Q: The target is cytochrome c from Rhodobacterales, and the binder is a nanobody.

Target sequence: MKKILLTFALMFLATLSFAHANVTSEVVKARMILMTDFKAPLSLISRMARGSLDFDAEDAAEAKMVLLALAQDVPEKFTENVTETASGAAPEIWTNWDDFLAKSEAFTAAVQSLDTGSPDGLGAGLAAIGAGCKSCHRMYRTK
Starting binder sequence: QVQLVESGGGLVQPGRSLRLSCAASGYTISDRIVAWYRQAPGKQRELVASILGSGLTVYADSVKGRFTISRDNGKNTVYLQMNSLKPEDTAVYYCNVFAGNYWGQGTQVTVSS

Co-folded model of the target and the binder:
Amino acid sequence: MKKILLTFALMFLATLSFAHANVTSEVVKARMILMTDFKAPLSLISRMARGSLDFDAEDAAEAKMVLLALAQDVPEKFTENVTETASGAAPEIWTNWDDFLAKSEAFTAAVQSLDTGSPDGLGAGLAAIGAGCKSCHRMYRTK
Amino acid sequence: QVQLVESGGGLVQPGRSLRLSCAASGYTISDRIVAWYRQAPGKQRELVASILGSGLTVYADSVKGRFTISRDNGKNTVYLQMNSLKPEDTAVYYCNVFAGNYWGQGTQVTVSS
């Protein structure tokens, strides 16, 4: 009887630990949603650049507007020094915050320079944007 | 296939307000990029506003400060609040998921004295 009561008490304490993790995970969840939002506009640009989707300059310009808003929001979403095991964010973001901001600014500049007037412009701009993604993820993403 | 239905258009005087609704059925649009577009007679369809999965919003310069896009995930619906309406806002308004291939009937907004 006493061993059964101790087992239930240990299981109850474990559930309290999960409640605290949920508060931390809301900041991390917001970052993951931000990174997920990049996928659709990048895919649209890539498909037009490759010719698997017909080029449309207005659709390309719309994708650029969305990418720019996302790029500019990256620093804001990472202001808080919060991470957890499931997160891909490396602690070096906050120990090297000036470099993180510099890379974020360079990425934003690459997005701003995207030429949406032709498939060749999209292809060249996508290469520069991709290099910006890689530069940041290589240094600041653990996964 | 994504099915989006626009409603809430009408005839209003300049300076008045309308709220458009974009209801999704058969597909969950929470955490998706959804946008409002408009097309005036003889003009190309143009982006008006977009709401991203993160809740970040993007506006065309011509509507910034007057229009507000929002989302109610409980109703699977996206809204466009249009304040301080001008004759230049007269158009058929459409909603779509970002890069969506299907276009609904739209909802007519007419701003006239």

Every structure and every effect discussed here is computed by a structural model, so treat them as likely but not experimentally verified. Residues are numbered sequentially along each chain as shown. The first step makes two mutations in the binder: L to A at position 52, in CDR2, and N to K at position 101, in CDR3. L52 packs against the target's V66 and L70, while N101 has no steady contact with the target. What happens?

A: Predicted affinity rises, so A52 and K101 both carry forward into the parent sequence. The small A52 gives up V66 and L70 and sits against the target's D37 instead. K101 still touches nothing steadily. Elsewhere, the binder's L47 gains a backbone hydrogen bond to the target's E62, while Y37 and F98 lose their contacts with E62. Perhaps the smaller side chain lets the binder settle differently, but the two mutations are not separated.

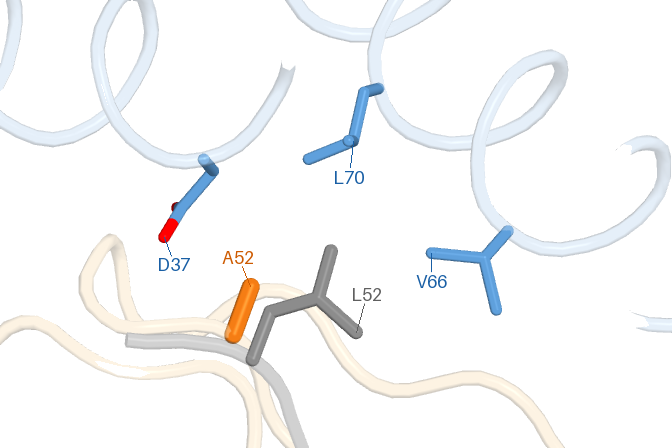
L to A at position 52, shown with the target's D37, V66 and L70; the old side chain is gray, the new one orange and the target's residues blue. Here and below, any dashes link polar atoms that lie close in one sampled model; the description keeps to bonds found in a majority of the models.

Q: The next step enlarges two side chains: V to L at position 58, in CDR2, and A to I at position 99, in CDR3. V58 packs on the target's M65, and A99 on its L44. Does the extra bulk help?

A: By the score, this variant is inferior, and the parent sequence stays as it was. L58 keeps M65 and adds V66; I99 still rests on L44. The cost may lie elsewhere: L47 loses its backbone hydrogen bond to E62 and I33 comes away from D37, although Y37 regains E62. Local gains in greasy contact evidently don't guarantee a better whole.

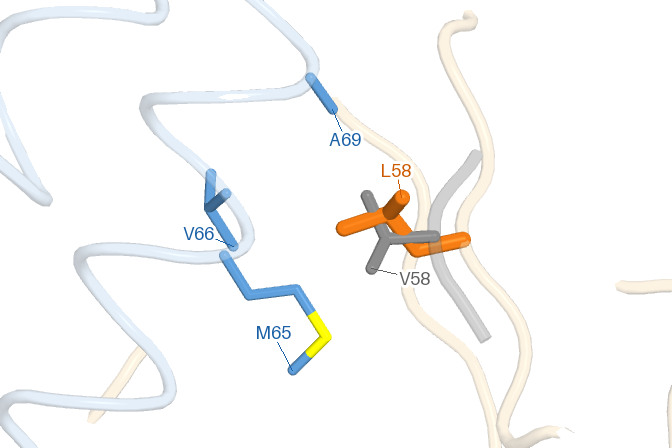
V to L at position 58, shown with the target's M65, V66 and A69.

Q: Now three mutations together: S to G at position 54 and V to N at position 58, both in CDR2, and F to V at position 98, in CDR3. S54 packs on the target's L34 and hydrogen-bonds to D37 through both its backbone and its side chain. V58 packs on M65. F98 lies among A40, P41, L44, A63 and V66. How does that fare?

A: The modelled interaction gets far weaker, and the parent sequence is kept. The model finds no reliable placement for this variant, so there are no new contacts to compare. A likely reason is the combined loss of a side-chain hydrogen bond at 54 and of hydrophobic surface at 58 and 98, with no way to apportion the blame.

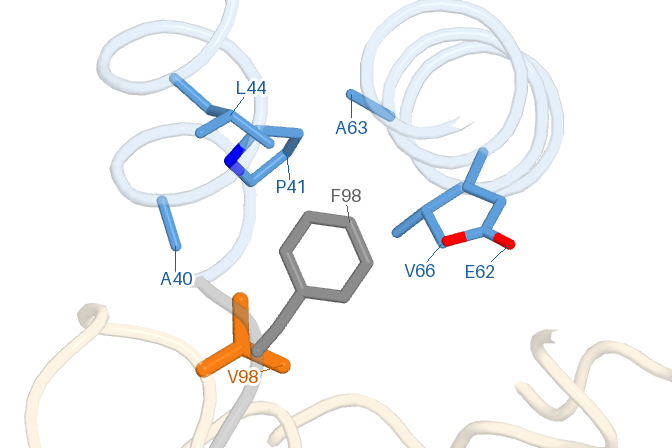
F to V at position 98, with the variant laid onto the earlier design's pose, near the target's A40, P41, L44, E62, A63 and V66.

Q: The step after that mutates D to L at position 31, in CDR1, and A to M at position 52 and S to K at position 54, in CDR2. D31 only grazes the target's D37, A52 packs on D37, and S54 holds D37 by its two hydrogen bonds while resting on L34. What does the model say?

A: Predicted affinity falls steeply, and none of the three mutations is kept. Again the pose is too uncertain to read contacts from. Putting a positive charge near D37 might sound attractive, but here it arrives with two other changes and brings no predicted benefit; the contacts can't say which change does the harm.

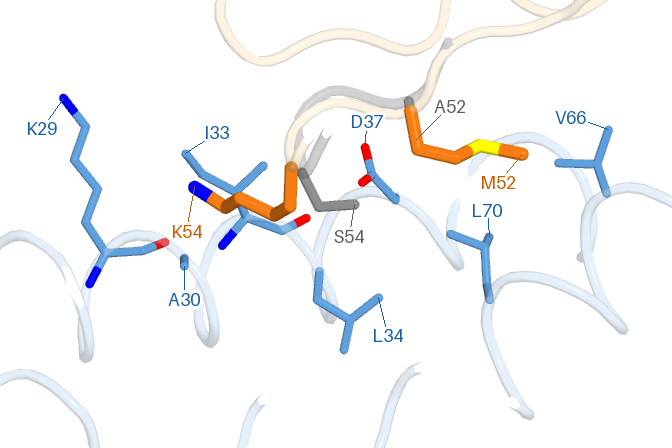
S to K at position 54 and A to M at position 52, with the variant laid onto the earlier design's pose, near the target's K29, A30, I33, L34, D37, V66 and L70.

Q: This step pairs Y to F at position 59, in CDR2, with F to E at position 98, in CDR3. Y59 makes only slight contact with the target's M65; F98 still sits among A40, P41, L44, A63 and V66. Can a charged residue serve there?

A: The variant is far inferior by the score, and the parent sequence is unchanged. F59 touches M65 as lightly as Y59 did, but E98 has no steady contact with the target at all. The likely reason is that a charged side chain is poorly suited to a mostly nonpolar patch that had held an aromatic ring.

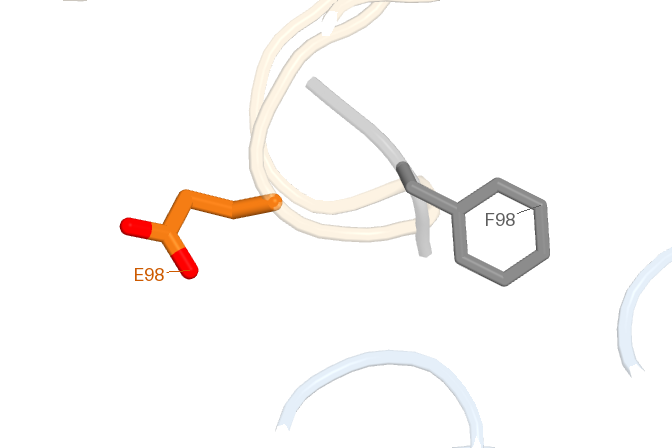
F to E at position 98, with the old binder laid onto the new pose; no target residue is close enough to be drawn.

Q: Next come D to E at position 31 in CDR1, V to T at position 58 in CDR2, and A to R at position 99 in CDR3. D31 grazes the target's D37, V58 packs on M65, and A99 packs on L44. Do new charges find partners?

A: They do, yet the modelled interaction becomes much weaker and the parent sequence stands. E31 forms a salt bridge with the target's K29 and packs on I33. R99 keeps L44 and forms a salt bridge with D59. T58, however, only brushes M65, V66 and A69. These contacts don't explain so large a drop; they show that added salt bridges needn't bring a better prediction.

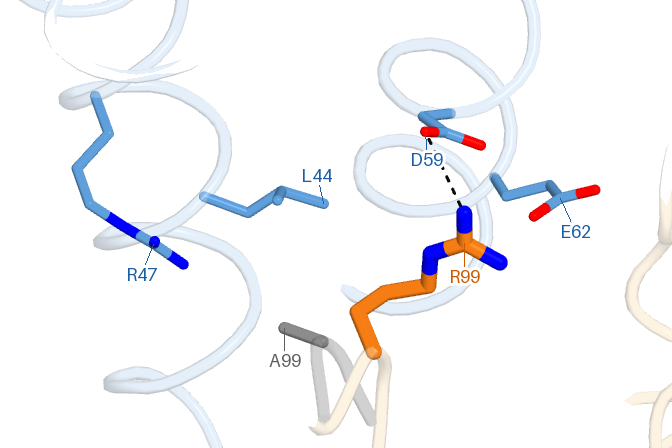
A to R at position 99, shown with the target's L44, R47, D59 and E62.

Q: Two larger side chains follow: I to Y at position 33, in CDR1, and S to R at position 54, in CDR2. I33 packs on the target's D37. S54 hydrogen-bonds to D37 and rests on L34. What is the result?

A: A large fall in predicted affinity; the parent sequence is retained. No trustworthy pose emerges, so the new contacts are unknown. Both mutations add bulk beside D37, and crowding there is a plausible cause, but this step can't tell one from the other.

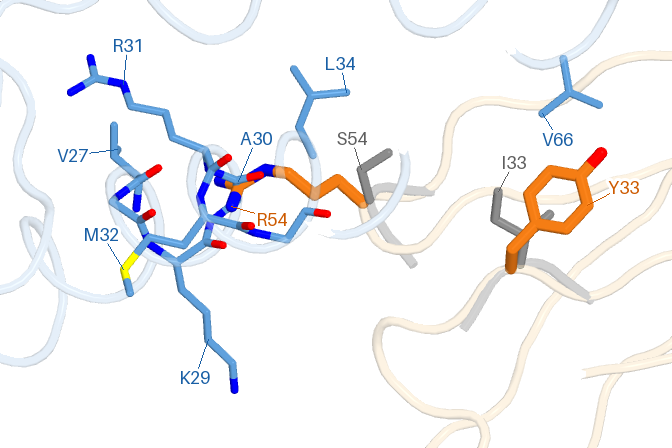
S to R at position 54 and I to Y at position 33, with the variant laid onto the earlier design's pose, near the target's V27, V28, K29, A30, R31, M32, I33, L34 and V66.

Q: This step changes S to G at position 50 and A to V at position 52, both in CDR2, and F to D at position 98, in CDR3. S50 lightly touches the target's V66, A52 packs on D37, and F98 fills the patch of A40, P41, L44, A63 and V66. Does it hold?

A: It is far inferior by the score, and all three mutations are dropped. The model offers no dependable placement. As with E98, a negative charge replaces an aromatic ring facing nonpolar residues, which probably contributes, though the two CDR2 mutations may matter too.

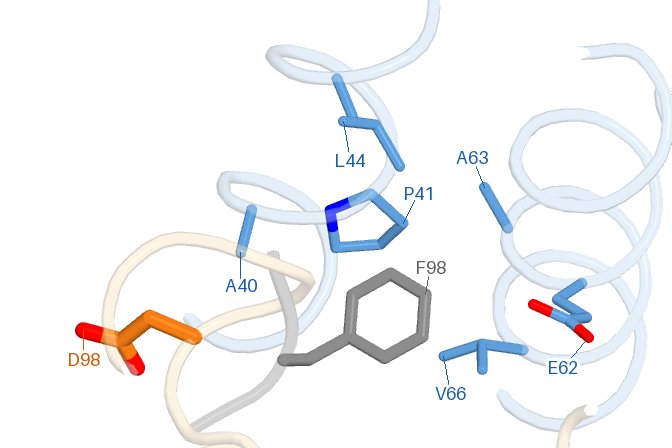
F to D at position 98, shown with the target's A40, P41, L44, E62, A63 and V66.

Q: Then V to M at position 34, in CDR1, G to I at position 53, in CDR2, and A to G at position 99, in CDR3. V34 has no steady contact with the target, G53 makes a backbone hydrogen bond to D37, and A99 packs on L44. Which way does this go?

A: Predicted affinity rises, and M34, I53 and G99 join A52 and K101 in the parent sequence. I53 keeps the backbone hydrogen bond to D37 and now also packs on the target's I33 and D37. M34 still makes no steady contact, and G99 only skims L44. The new hydrophobic contact at 53 is the most visible gain and a likely contributor, but the step doesn't isolate it.

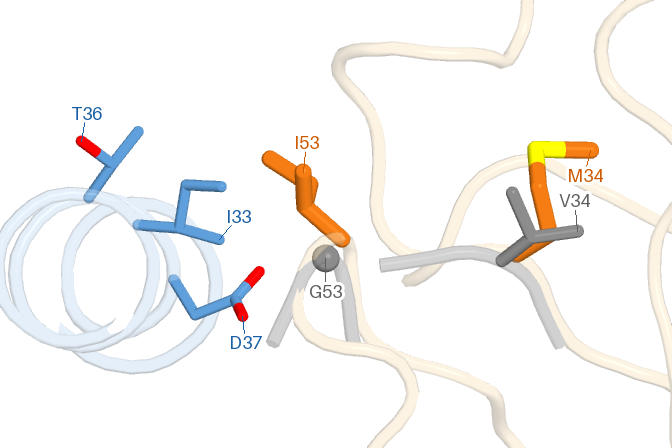
G to I at position 53 and V to M at position 34, shown with the target's I33, T36 and D37.

Q: From that updated parent sequence, three CDR2 mutations: S to Y at position 50, I to Y at position 53, and S to H at position 54. S50 lightly touches the target's V66, I53 packs on I33 and D37 with its backbone hydrogen bond to D37, and S54 hydrogen-bonds to D37 by backbone and side chain. Do bigger, more polar groups improve things?

A: The modelled interaction gets much weaker, so the parent sequence stays. Oddly, several contacts grow: Y50 packs on V66, while H54 packs on I33 and L34 and hydrogen-bonds to both D37 and D73. Y53 keeps its backbone bond and I33, but no longer packs on D37. Elsewhere L47 loses its backbone hydrogen bond to E62, and Q44 its packing on E58. The listed contacts don't account for the size of the drop.

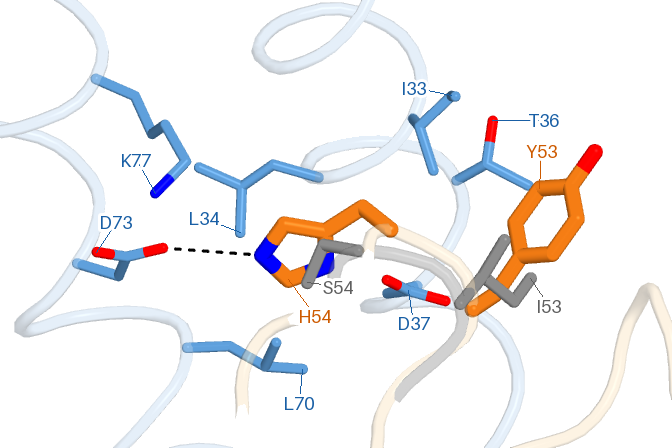
S to H at position 54 and I to Y at position 53, shown with the target's I33, L34, T36, D37, L70, D73 and K77.

Q: The next step takes L to F at position 56, in CDR2, and G to S at position 99, in CDR3. L56 packs on the target's A69, L70 and D73; G99 skims L44. Does an aromatic ring fit at 56?

A: Not according to the model: predicted affinity drops sharply, and L56 and G99 remain. F56 keeps only A69, losing L70 and D73, and A52 loses its packing on D37. S99 lightly touches L44 and R47. A flat, rigid ring may suit this spot less well than leucine's compact, branched side chain.

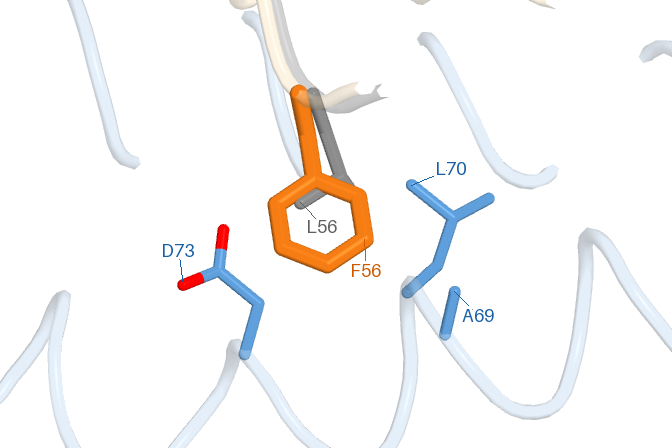
L to F at position 56, shown with the target's A69, L70 and D73.

Q: Now S to H at position 54, in CDR2, with F to R at position 98, in CDR3. S54 has its two hydrogen bonds to the target's D37, and F98 packs on P41, L44, E62, A63 and V66. With E62 nearby, does a positive charge do better than a negative one?

A: This variant, too, is far inferior by the score, and neither mutation is kept. No reliable pose is found. The nearby acid evidently doesn't rescue the design; losing the aromatic, nonpolar surface at 98 is a reasonable explanation, with H54 a possible second cause.

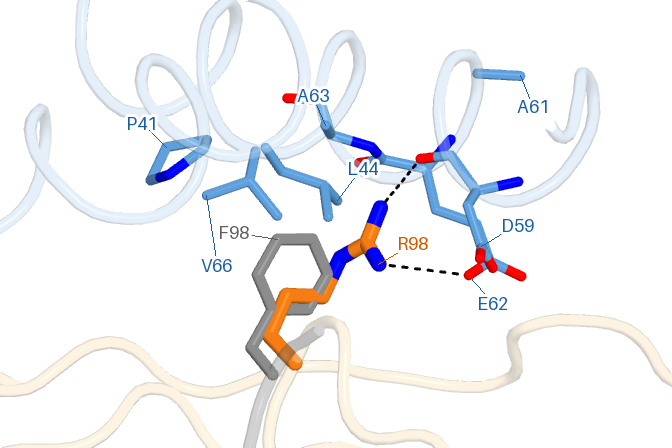
F to R at position 98, shown with the target's P41, L44, D59, A61, E62, A63 and V66.

Q: This step returns two CDR2 positions to their starting residues: A to L at position 52 and I to G at position 53. A52 packs on the target's D37; I53 packs on I33 and D37 and has a backbone hydrogen bond to D37. What does reverting them do?

A: Predicted affinity falls, and A52 and I53 stay in the parent sequence. L52 packs on V66 and L70 again, but L56 loses its contact with L70. G53 keeps only the backbone hydrogen bond. The loss of hydrophobic contact at 53 probably matters, and the result suggests that A52, I53 or the pair helps the parent sequence.

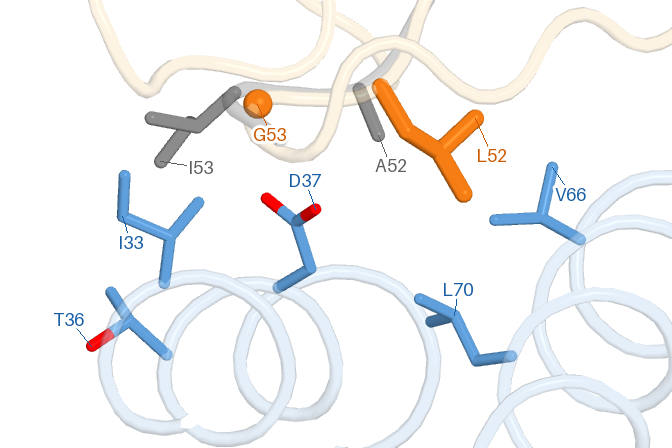
I to G at position 53 and A to L at position 52, shown with the target's I33, T36, D37, V66 and L70.

Q: Three enlargements come next: I to Y at position 53 and V to Y at position 58, in CDR2, and G to L at position 99, in CDR3. I53 packs on the target's I33 and D37, V58 on M65, and G99 skims L44. Is there room?

A: Apparently not: the modelled interaction weakens greatly, and the parent sequence is unchanged. With no dependable pose, the contacts can't identify a culprit. Too much added bulk is a fair inference, no more.

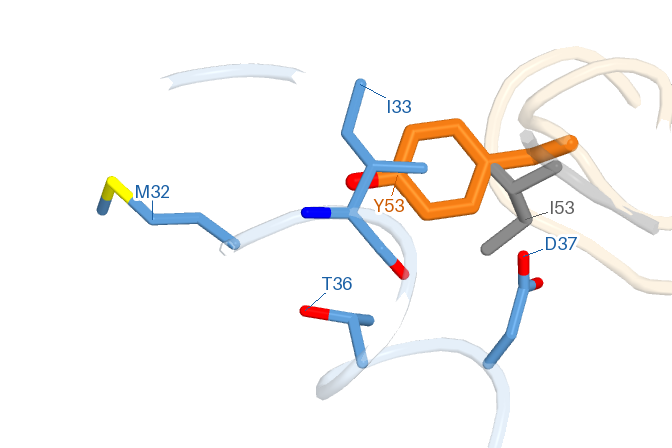
I to Y at position 53, with the variant laid onto the earlier design's pose, near the target's M32, I33, T36 and D37.

Q: Another step adds three aromatic rings: S to Y at position 54 and L to W at position 56, in CDR2, and G to F at position 99, in CDR3. S54 hydrogen-bonds to the target's D37, L56 packs on A69, L70 and D73, and G99 skims L44. What do the rings reach?

A: A good deal, but predicted affinity still falls by a wide margin, and the mutations are discarded. Y54 packs on I33, L34, D37, L70, D73 and K77 and hydrogen-bonds to D73, yet both hydrogen bonds to D37 are gone. W56 keeps only A69. F99 packs on L44, D59 and E62, while F98 loses L44 and A52 loses D37. The new rings may displace contacts that already work.

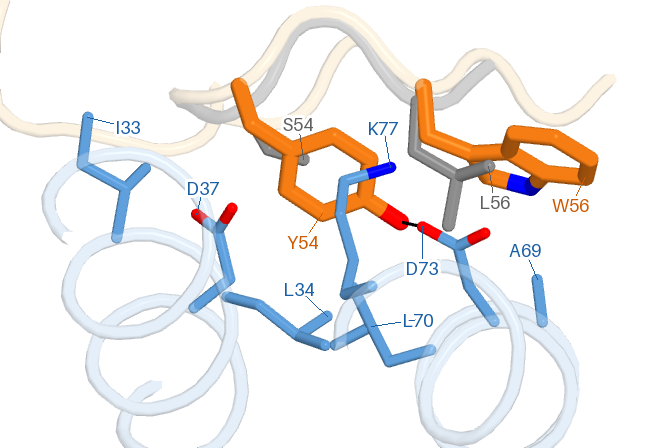
S to Y at position 54 and L to W at position 56, shown with the target's I33, L34, D37, A69, L70, D73 and K77.

Q: Next, A to V at position 52 and L to Y at position 56, both in CDR2. A52 packs on the target's D37, and L56 on A69, L70 and D73. How does this pair score?

A: Far below the parent sequence, which is kept. V52 holds D37 and adds L70, but Y56 retains only A69. L47 swaps its backbone hydrogen bond to E62 for packing on M65. F, W and Y at 56 all lose L70 and D73, so a poor fit for aromatic rings there is a consistent inference, though each came with other mutations.

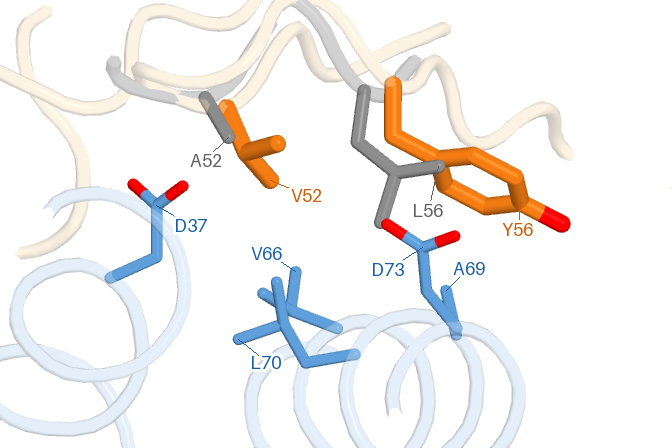
L to Y at position 56 and A to V at position 52, shown with the target's D37, V66, A69, L70 and D73.

Q: And S to A at position 50 with V to T at position 58, both in CDR2? S50 lightly touches the target's V66, and V58 packs on M65.

A: Predicted affinity is essentially unchanged, so the parent sequence remains. A50 still lightly touches V66, and T58 still packs on M65. Both swaps are close in size, which probably explains why so little moves.

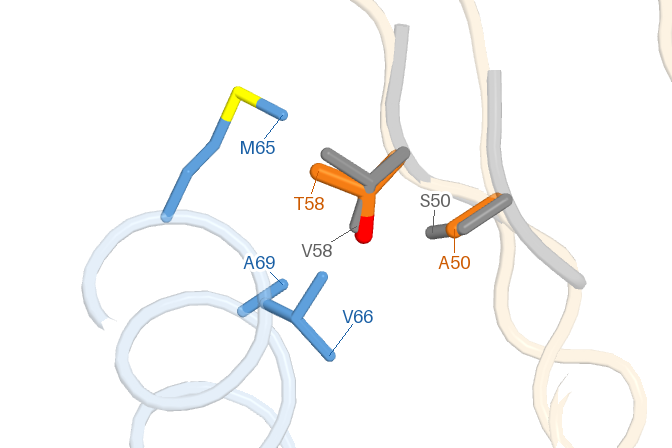
V to T at position 58 and S to A at position 50, shown with the target's M65, V66 and A69.

Q: Which sequence is the best overall, and how does it differ from the start?

A: It is the parent sequence formed by the V34M, G53I and A99G step on top of L52A and N101K. By the score it is far superior to the starting design.

Final binder sequence: QVQLVESGGGLVQPGRSLRLSCAASGYTISDRIMAWYRQAPGKQRELVASIAISGLTVYADSVKGRFTISRDNGKNTVYLQMNSLKPEDTAVYYCNVFGGKYWGQGTQVTVSS

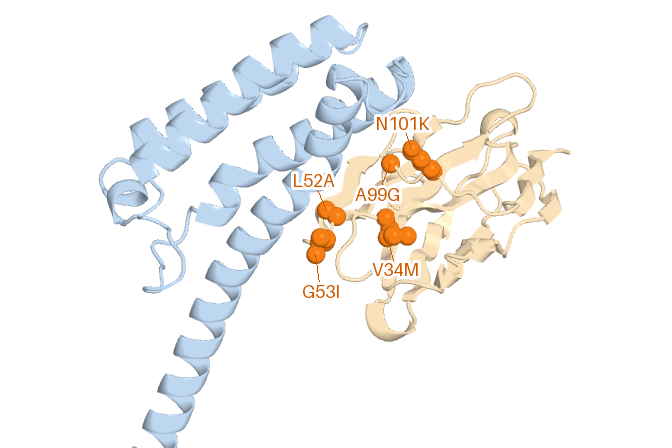
The whole final complex, with the target pale blue, the binder pale orange and the side chains that differ from the start as orange spheres.

Q: So what does this target want from a binder?

A: The predictions favor a mostly hydrophobic surface with a few well-placed hydrogen bonds. At 98, they favor keeping F against the target's P41, L44, A63 and V66: V, E, D and R all accompany large losses. At 56, L is preferred for reaching A69, L70 and D73, and aromatic rings are best avoided.

Around the target's D37, a small S at 54 supplies hydrogen bonds; G, K, R, H and Y all appear in much weaker variants, always alongside other mutations. I at 53 adds hydrophobic contact with I33 and D37, whereas Y fares badly in both combinations tried. A small A at 52 is favored over L, M or V, again with the doubt that comes from paired changes. I33 also packs on D37, and its one replacement, Y, came in a failing pair.

At 58, a modest side chain facing M65 seems enough: V works and T can be tolerated, while L, N and Y came in weaker combinations. At 99, G belongs to the best design, and larger residues bring no demonstrated benefit. The framework helps as well, with L47 giving a backbone hydrogen bond to E62 and Q44 hydrogen-bonding to D56. M34 and K101 lack steady target contacts, so their roles remain unclear.

The broader lesson is to judge the whole interface: here, extra contacts or salt bridges often accompany a weaker prediction.